Designing a nanobody against the Cascade subunit CasB

The target is CasB from Nocardiopsaceae, a subunit of the CRISPR Cascade complex. Its site is mostly helical, formed by the stretches from Glu137 to Lys148 and from Arg195 to Thr203, where nonpolar side chains lie among positively charged ones.

Target sequence: MTQPPTNESRTDLETAVGAAVDRRVGSLQGGYIADTSSAVSALAQLRGGAGKLPHDTPELWGLTCDIADYTRPGWSEEDEKQADTAVHIALTLYALHQQSHREHRMHQRPSRNNGRPRNHDVGRAVRALMSGPEIDEPLRQRLVQAGKATSVATLAFRLRGIVQLLRRDAIPLDYGLLADHLFMWQRPGGRGRVRAAWGRGFTAHRPAPSGDPADTDSDAETEADSESAHPTK

Starting nanobody: EVKLVESGGGLVQPGGSLRLSCAASGSISYFLKMGWYRQTPGKQRDLVADIEFFDSTKYGDSVKGRFTISRDNTKNTVYLQMNSLKPEDTAVYYCYGQKDEDTAYWGQGTQVTVSS

The predicted pose of the binder on its target:
């Protein structure tokens, strides 16, 4: 008998890769909302790398994280390369996502609601693009195709398409968690674990707006400036 | 609540084929996984095959290469194509659907008998 996957998404929030990305994105986000010229300039440059790999955009290497913030003693060169790739993809996708959102945070850490964390993973974010209980099959297929990617390059490209939709509707994502998922993806057995986490995020249906998904976006609801149909929940 | 109804079981000769169907009363598009288990008298249910949300499949060791699981979300139906059947495949086959971490459904089972 095969056991279903366990609650792995919560433990992923504590890795060095996700922590470094969360810290860097938080600084960029605060600066962007405050309209500092350095943050606006950094995000404009990073946007050009969205959906690409680090070796395709060497001009961006100085804008990401300090390598010491997310590497550990004893890592191989391959471990470091995988971490660099995860960091780059997450930061450049964040830059695309935050574009034109001067008053909303597109990067959000999990909220706590009644003792249960509410992860802003890719699966949950895609489900949030659907306004009702019915499944939008074309949107579901975007998530399925991203999860079926056989290379990190294809995954990055497909995630870029999803992030463009998230930006349009001002749906937040946890970019620290995304970085950890991208790192895990590249490791043995990691693709299945990431897909399980995204499937769980997508299928976690909640009742009425006093329920779980709406509570995680309460700050965005008070600062709704870009979406015309973003419902309060 | 989703109800799962199996069909396609029956008596077949060794080396023959059967196709099982599992019709769901509601949408299976968002289920974490759908699949088939089988049980012989006095034994626990064993995984035959499953297909998860991202269409990745798993098979029990004794059926790999002979059985194929698929699904059609537009018909809310999961299929099990069983080829090169052996007497050891004789069992009650149960459809299984896991909607999320907390919720799963089982069909009532369909008998497959492989005998000469």
């Amino acid at each position: 008998m095969t056991q279903p996957p366990t609650n792995e998404s919560r433990t992923d929030l504590e890795t060095a890769v996700g922590a470094a990305v969360d810290r860097r994105v938080g600084s960029l986000q605060g600066g962007y909302i405050a309209d500092t010229s350095s943050a606006v300039s950094a995000l404009a440059q990073l946007r050009g790398g969205a959906g690409k790999l680090p070796h395709d955009t060497p001009e961006l290497w100085g804008l990401t994280c300090d390598i010491a913030d997310y590497t550990r003693p004893g890592w191989s060169e391959e471990d470091e390369k995988q971490a660099d790739t995860a960091v780059h993809i997450a930061l450049t996708l964040y830059a695309l996502h935050q574009q034109s959102h001067r008053e909303h945070r597109m990067h959000q850490r999990p909220s706590r609601n009644n003792g249960r964390p509410r992860n802003h993973d890719v699966g949950r974010a895609v489900r949030a693009l659907m306004s009702g209980p019915e499944i939008d099959e074309p949107l579901r297929q975007r998530l399925v195709q991203a999860g079926k990617a056989t290379s990190v390059a294809t995954l990055a490209f497909r995630l870029r398409g999803i992030v463009q939709l998230l930006r349009r509707d001002a749906i937040p994502l946890d970019y620290g968690l995304l970085a950890d998922h991208l790192f895990m993806w590249q490791r043995p057995g990691g693709r299945g674990r990431v897909r399980a986490a995204w499937g769980r995020g997508f299928t976690a249906h909640r009742p009425a707006p006093s329920g779980d998904p709406a509570d995680t976006d309460s700050d965005a609801e008070t600062e709704a400036d870009s979406e015309s149909a973003h419902p309060t929940k | 609540e989703v109800k799962l109804v199996e069909s396609g079981g029956g008596l077949v000769q060794p080396g023959g084929s059967l196709r099982l169907s599992c019709a769901a009363s509601g949408s299976i598009s968002y289920f974490l996984k759908m699949g088939w288990y089988r049980q012989t008298p006095g034994k626990q249910r064993d995984l035959v095959a499953d297909i998860e949300f991202f269409d990745s499949t798993k098979y029990g060791d004794s059926v790999k290469g002979r059985f194929t699981i698929s699904r059609d979300n537009t018909k809310n139906t999961v299929y099990l194509q069983m080829n090169s059947l052996k007497p050891e495949d004789t069992a009650v086959y149960y459809c299984y659907g896991q909607k999320d971490e907390d919720t799963a459904y089982w069909g009532q089972g369909t008998q497959v008998t492989v005998s000469s």

Residues are numbered sequentially along each chain, without an antibody numbering scheme. Every structure and outcome here is computed, with no affinity measurements behind it. Each round makes its swaps in the best design so far and is compared with that design.

1. Are tyrosine in place of Leu32 and asparagine in place of Lys33 tolerated without loss of predicted affinity? No, predicted affinity falls, and the swaps are dropped. In the binder's CDR1 loop, Leu32 rests on target Gly199, Arg200 and Thr203, while Lys33 has no lasting contact. The variant cannot be placed reliably on the target. A bulky ring may fit poorly so close to the helix.

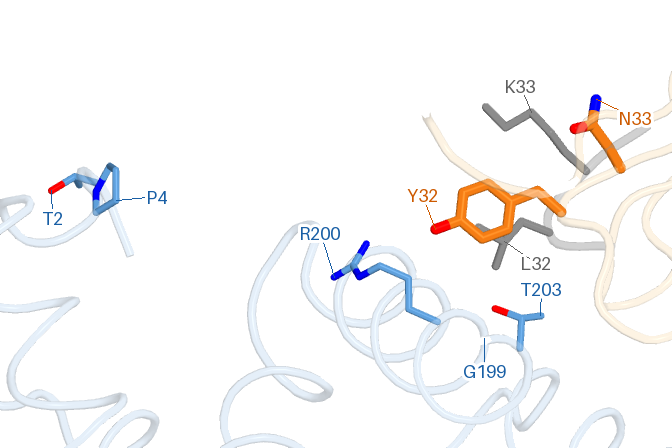
Tyrosine replaces Leu32 and asparagine replaces Lys33 near target Gly199, Arg200 and Thr203, with old side chains gray, new ones orange and target residues blue. Here and below, any dashes link polar atoms that lie close in one sampled model; the text goes by what most predictions agree on, which may be fewer bonds.

2. Does predicted binding survive leucine in place of Ser29 and arginine in place of Lys99 intact? Yes, it is about the same, so the starting design stays. In CDR1, Leu29 trades serine's backbone hydrogen bond to target Arg140 for packing against Ile135 and Arg140. In CDR3, Arg99 brings a positive charge near target Arg206, where lysine only grazed Thr203. The binder shifts, gaining polar contacts but losing Tyr30's packing on target Ile135 and Phe202. Gains and losses may cancel.

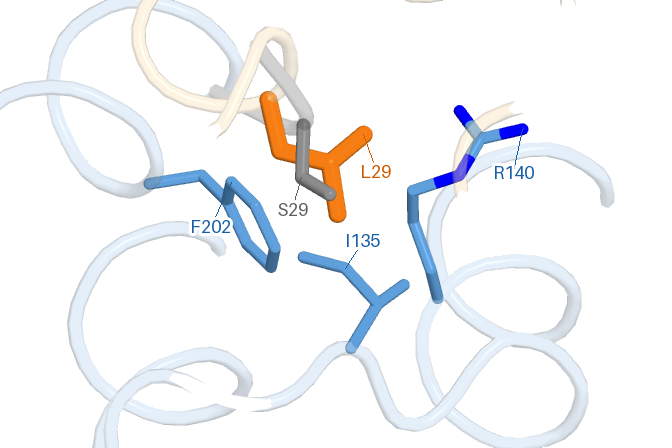
Leucine replaces Ser29 beside target Ile135, Arg140 and Phe202.

3. After phenylalanine in place of Tyr30, methionine in place of Leu32 and threonine in place of Phe54, how well does this binder bind? It is predicted to bind less well, and is set aside. Tyr30 lies on target Ile135 and Phe202, and Phe54, in CDR2, nestles among target Leu143, Val144, Gly147, Arg195 and Trp198. No dependable pose emerges. Small, polar threonine probably underfills that hollow, though either CDR1 swap could contribute.

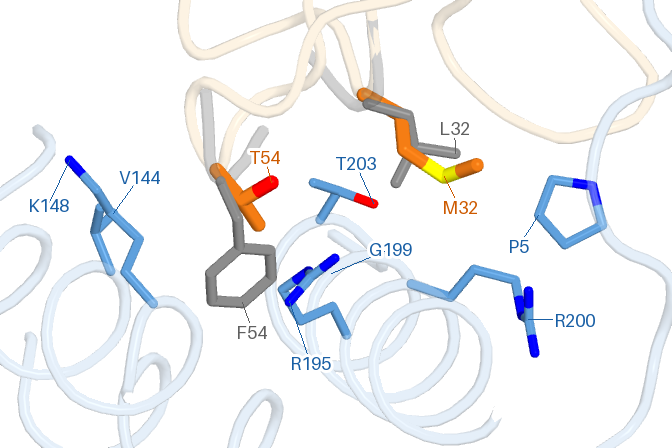
Threonine replaces Phe54 and methionine replaces Leu32 near target Val144, Arg195, Gly199 and Thr203.

4. Are leucine in place of Phe54 and glutamine in place of Glu101 tolerated without loss of predicted affinity? No, the prediction worsens, and neither is kept. Glu101, in CDR3, packs against target Arg200 and forms a salt bridge with it, which neutral glutamine cannot do. Leucine lacks the broad, flat face of Phe54. Either loss could explain why the complex becomes uncertain.

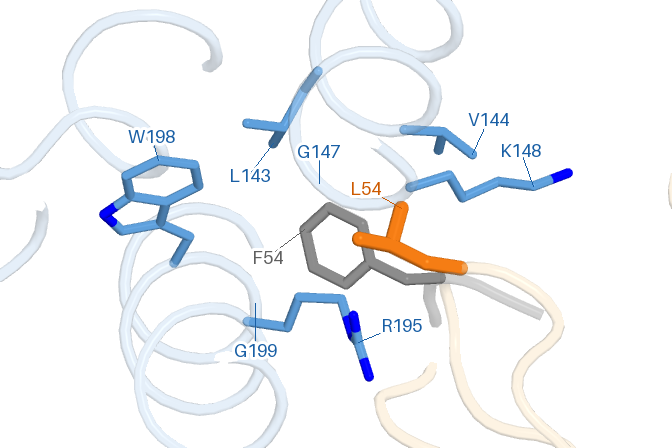
Leucine replaces Phe54 among target Leu143, Val144, Gly147, Arg195 and Trp198.

5. Does predicted binding survive proline in place of Ser29 and leucine in place of Asp100 intact? Yes, it improves, and this becomes the best design so far. Both new residues only brush target Thr203, as Asp100 did, and position 29 loses its hydrogen bond to target Arg140. As the binder shifts, Tyr30 packs on that arginine, while Phe53 makes a backbone hydrogen bond to it and reaches target Gly199. Phe54 loses target Trp198, and Asp55 loses its salt bridge to target Lys148. The benefit seems indirect, perhaps from proline stiffening CDR1.

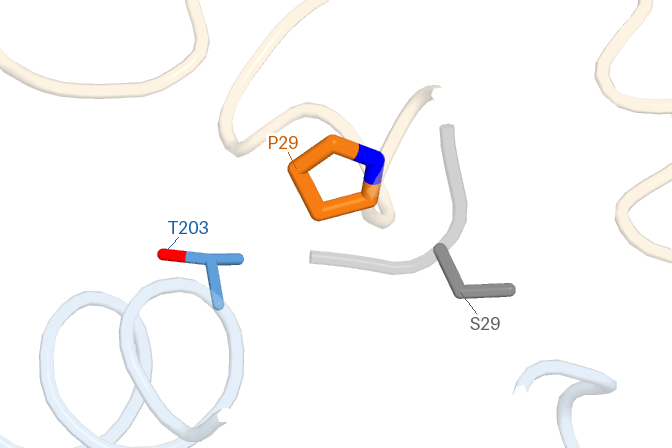
Proline replaces Ser29, shown with target Thr203.

6. After leucine in place of Phe54 and leucine in place of Glu101, how well does this binder bind? Far less well, by prediction, so both swaps are discarded. The binder again gives up its ring against target Leu143 and Val144 and its charge pairing with target Arg200, and finds no settled position. The two losses still cannot be told apart.

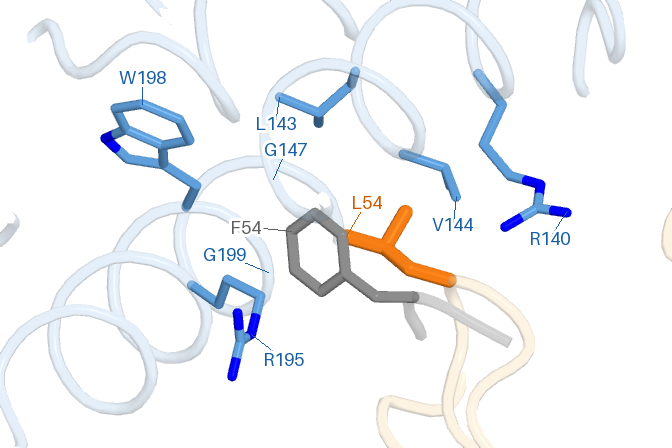
Leucine replaces Phe54 near target Leu143, Val144, Arg195 and Trp198.

7. Are glutamate in place of Asp55, aspartate in place of Leu100 and glutamate in place of Ala104 tolerated without loss of predicted affinity? Yes, it even improves, and all three carry forward. In CDR2, Asp55 forms a salt bridge with target Arg140 and a hydrogen bond with Gln141. In a shifted pose, the longer Glu55 keeps both, packs on target Val144 and pairs with Lys148, although it approaches the like-charged Glu137. Binder Asp100 and Glu104 make no steady contact. Extra reach plausibly helps, but so might added negative charge facing a basic site.

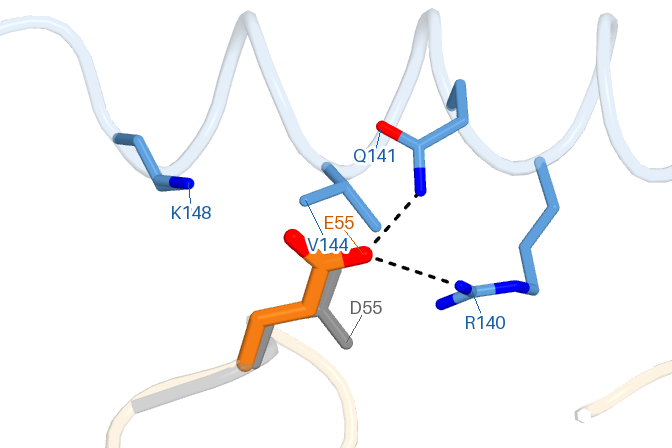
Glutamate replaces Asp55 beside target Arg140, Gln141, Val144 and Lys148.

8. Does predicted binding survive arginine in place of Tyr30, glycine in place of Glu55 and leucine in place of Asp102 intact? No, it weakens sharply, and the variant is dropped. Tyr30 covers target Ile135, Arg140, Phe202 and Thr203, while Asp102 in CDR3 has no regular partner. Glycine cannot supply Glu55's salt bridges, and all three swaps make the binder more positive. That may clash with this arginine-rich surface, but no trustworthy pose is available to check.

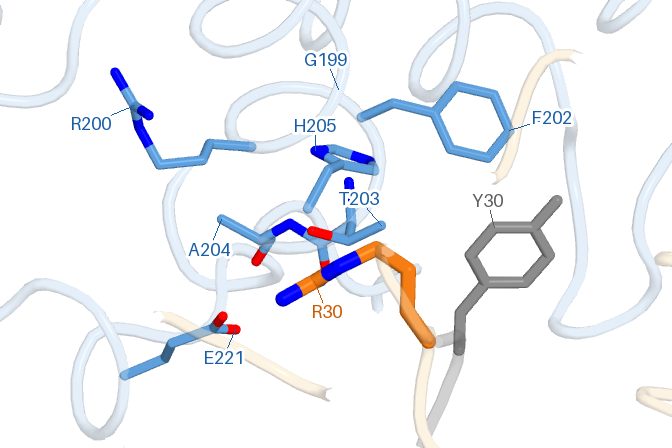
Arginine replaces Tyr30 near target Arg200, Phe202 and Thr203.

9. After leucine in place of Pro29 and glycine in place of Tyr30, how well does this binder bind? It is expected to bind better, and becomes the best design so far. Leu29 packs on target Ile135 and Arg140, where proline had no steady contact, while Gly30 only skims the surface tyrosine covered. Phe54 regains target Trp198 and Glu55 moves clear of target Glu137, though Phe53 loses its backbone hydrogen bond and its contact with target Gly199. Leu29 brought no net gain alongside Tyr30 and Arg99 in round 2, so removing the ring may give it room.

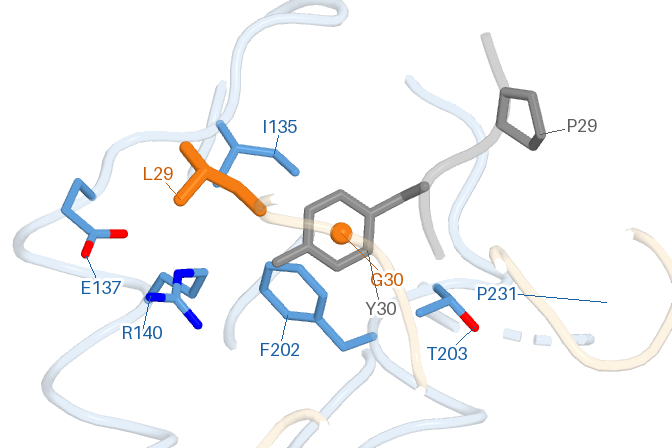
Glycine replaces Tyr30 and leucine replaces Pro29 near target Ile135, Arg140 and Phe202.

10. Are isoleucine in place of Leu32 and arginine in place of Phe53 tolerated without loss of predicted affinity? No, the predicted loss is large, and both are rejected. Phe53, in CDR2, sits against target Arg140, Leu143, Val144 and Phe202. Arginine would put a positive charge into this largely oily patch beside another arginine. That likely explains the uncertain placement, although isoleucine's different branching could also matter.

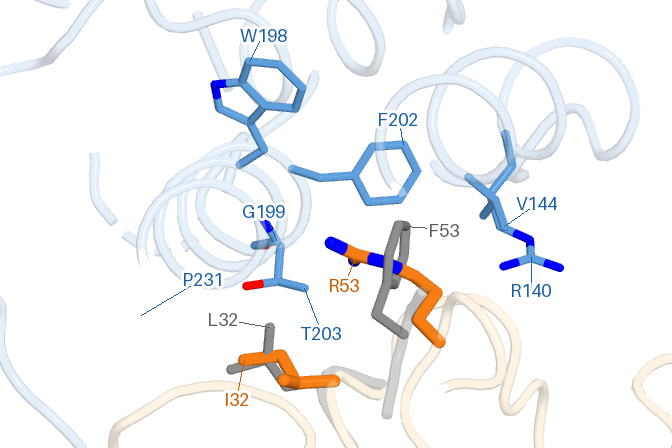
Arginine replaces Phe53 and isoleucine replaces Leu32 near target Arg140, Val144, Phe202 and Thr203.

11. Does predicted binding survive valine in place of Leu29 and valine in place of Phe53 intact? No, it weakens greatly, and neither swap stays. Both positions remain nonpolar but shrink, and the model cannot seat the binder with confidence. Valine may be too short to reach target Ile135 from position 29, or to span target Leu143 and Phe202 from position 53.

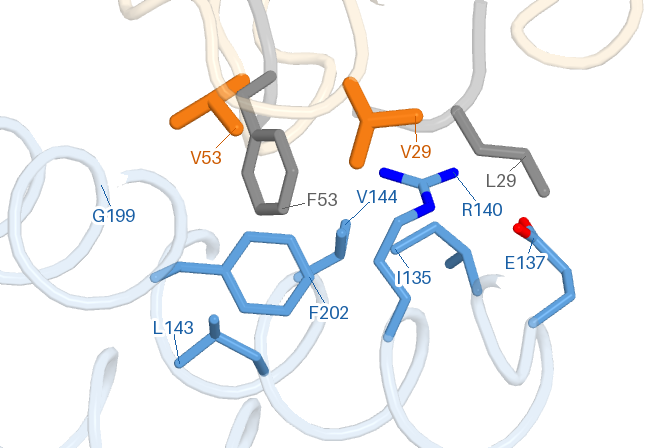
Valines replace Phe53 and Leu29 near target Ile135, Arg140, Leu143 and Phe202.

12. After isoleucine in place of Leu29, threonine in place of Leu32 and tyrosine in place of Phe54, how well does this binder bind? The prediction is much poorer, so the design is unchanged. No clear pose is found. Isoleucine preserves the bulk facing target Ile135, but threonine offers less nonpolar surface to target Gly199 and Thr203. Tyrosine adds a hydroxyl that the hollow by target Gly147 and Trp198 may not accommodate.

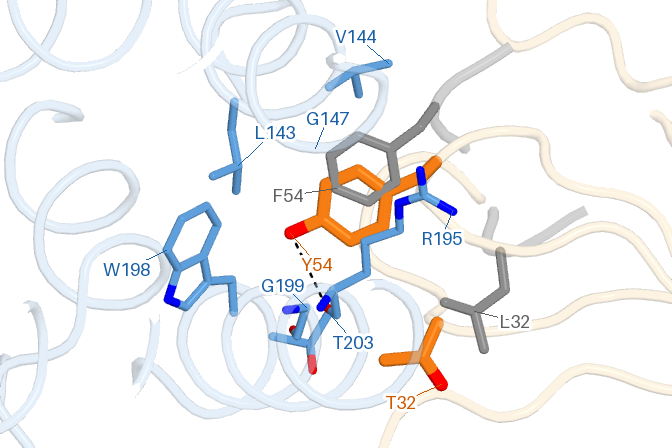
Tyrosine replaces Phe54 and threonine replaces Leu32 near target Gly147, Trp198, Gly199 and Thr203.

13. Are tryptophan in place of Leu32 and alanine in place of Phe54 tolerated without loss of predicted affinity? No, it drops steeply, and the pair is abandoned. The binder's position becomes doubtful. Tryptophan may crowd the helix at target Gly199, while alanine would leave the space between target Val144 and Trp198 nearly empty.

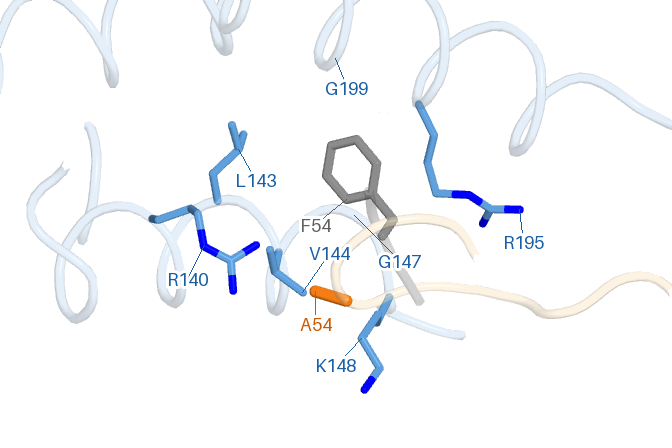
Alanine replaces Phe54 near target Leu143, Val144, Gly147 and Arg195.

14. Does predicted binding survive arginine in place of Lys33, glycine in place of Phe53 and arginine in place of Lys99 intact? No, it is far weaker, and nothing carries forward. Neither binder lysine makes much contact, and Arg99 appeared in round 2 without net harm. Losing Phe53's ring against target Leu143 and Phe202 is therefore the likeliest reason no convincing complex forms.

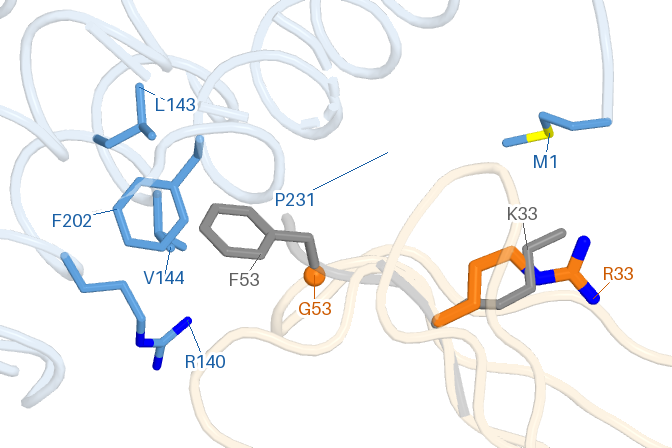
Glycine replaces Phe53 and arginine replaces Lys33, shown with target Arg140, Leu143, Val144 and Phe202.

15. After methionine in place of Leu32, leucine in place of Phe54 and valine in place of Asp102, how well does this binder bind? Much less well in the prediction, so it is dropped. The pose is again unreliable. Leu54 fares badly here even with Glu101 present, suggesting that the hollow by target Trp198 needs more than a nonpolar side chain. Flexible Met32 or the lost charge at binder position 102 could share the blame.

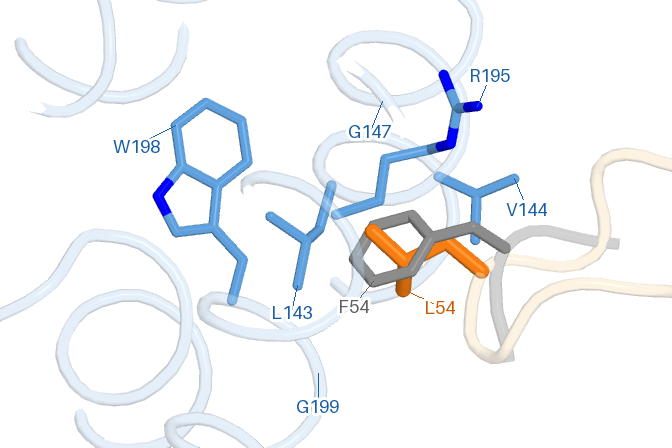
Leucine replaces Phe54 beside target Leu143, Val144, Gly147 and Trp198.

16. Are isoleucine in place of Leu29 and isoleucine in place of Met34 tolerated without loss of predicted affinity? Yes, predicted affinity rises, and both are kept. Ile29 packs on target Ile135 and Arg140 as leucine did, and position 34 in CDR1 has no steady target contact before or after. Phe53 regains target Gly199, and Glu55 recovers a hydrogen bond to target Gln141. The swapped residues' own contacts do not explain the gain, which may reflect a better-shaped loop.

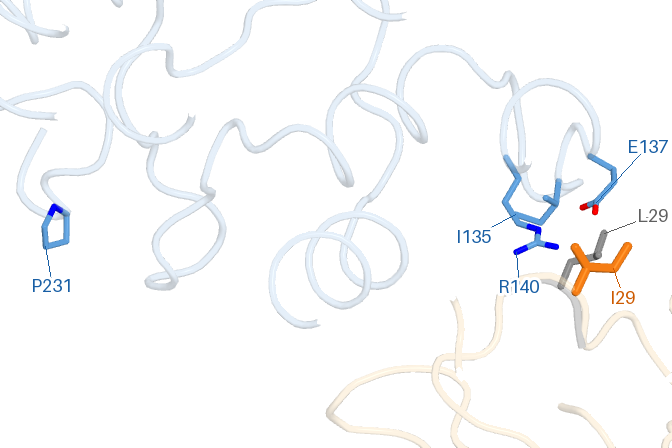
Isoleucine replaces Leu29 near target Ile135, Glu137 and Arg140.

17. Does predicted binding survive arginine in place of Ile29, tyrosine in place of Phe54 and leucine in place of Glu55 intact? No, it falls a long way, and the swaps are discarded. The model yields no credible placement. Arg29 would face target Arg140, Tyr54 brings back the hydroxyl, and Leu55 can neither pair with target Lys148 nor hydrogen-bond to Gln141 through its side chain. Any of these could be responsible.

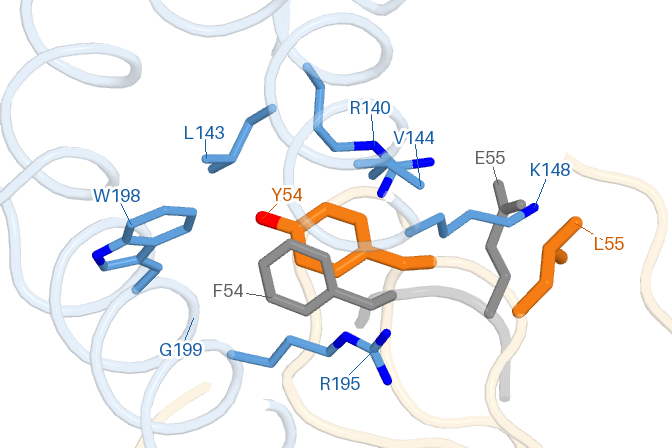
Tyrosine replaces Phe54 and leucine replaces Glu55 near target Val144, Lys148, Arg195 and Trp198.

The best design overall comes from round 16. It has a confidently modelled interface and is predicted to bind far better than the start, from which it differs by Ile29, Gly30, Ile34, Glu55 and Glu104.

Final nanobody: EVKLVESGGGLVQPGGSLRLSCAASGSIIGFLKIGWYRQTPGKQRDLVADIEFFESTKYGDSVKGRFTISRDNTKNTVYLQMNSLKPEDTAVYYCYGQKDEDTEYWGQGTQVTVSS

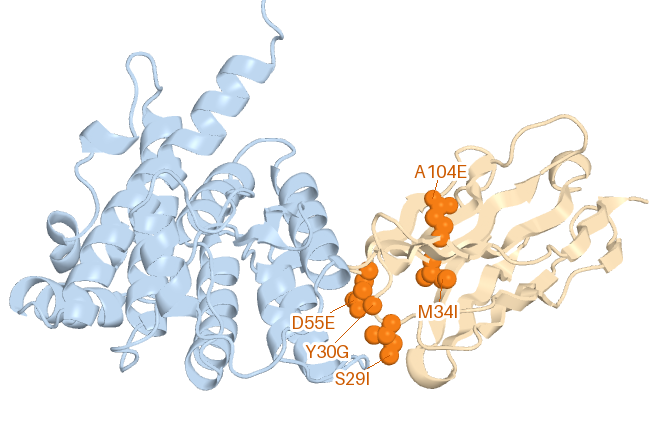
The final complex shows the target in pale blue, the binder in pale orange and side chains that differ from the start as orange spheres.

For this target, the predictions favor a nonpolar core edged with acids. Binder Phe53 lies against target Arg140, Leu143, Gly199 and Phe202, and Phe54 fills the hollow lined by target Leu143, Val144, Gly147, Arg195 and Trp198. In CDR1, they favor leucine at 32 against target Gly199 and Thr203, and isoleucine or leucine at 29 against target Ile135 and Arg140, with glycine at 30. Around this core, binder Glu55 pairs with target Lys148, Glu101 with Arg200, and Asp102, in the final model, with Arg116.

The predictions disfavor shrinking either phenylalanine, adding a hydroxyl at 54, replacing Leu32, removing those three acids, or putting arginine at binder positions 29, 30 or 53. Every such variant fares worse, but each carries several swaps, so these preferences are inferred from the pattern across rounds.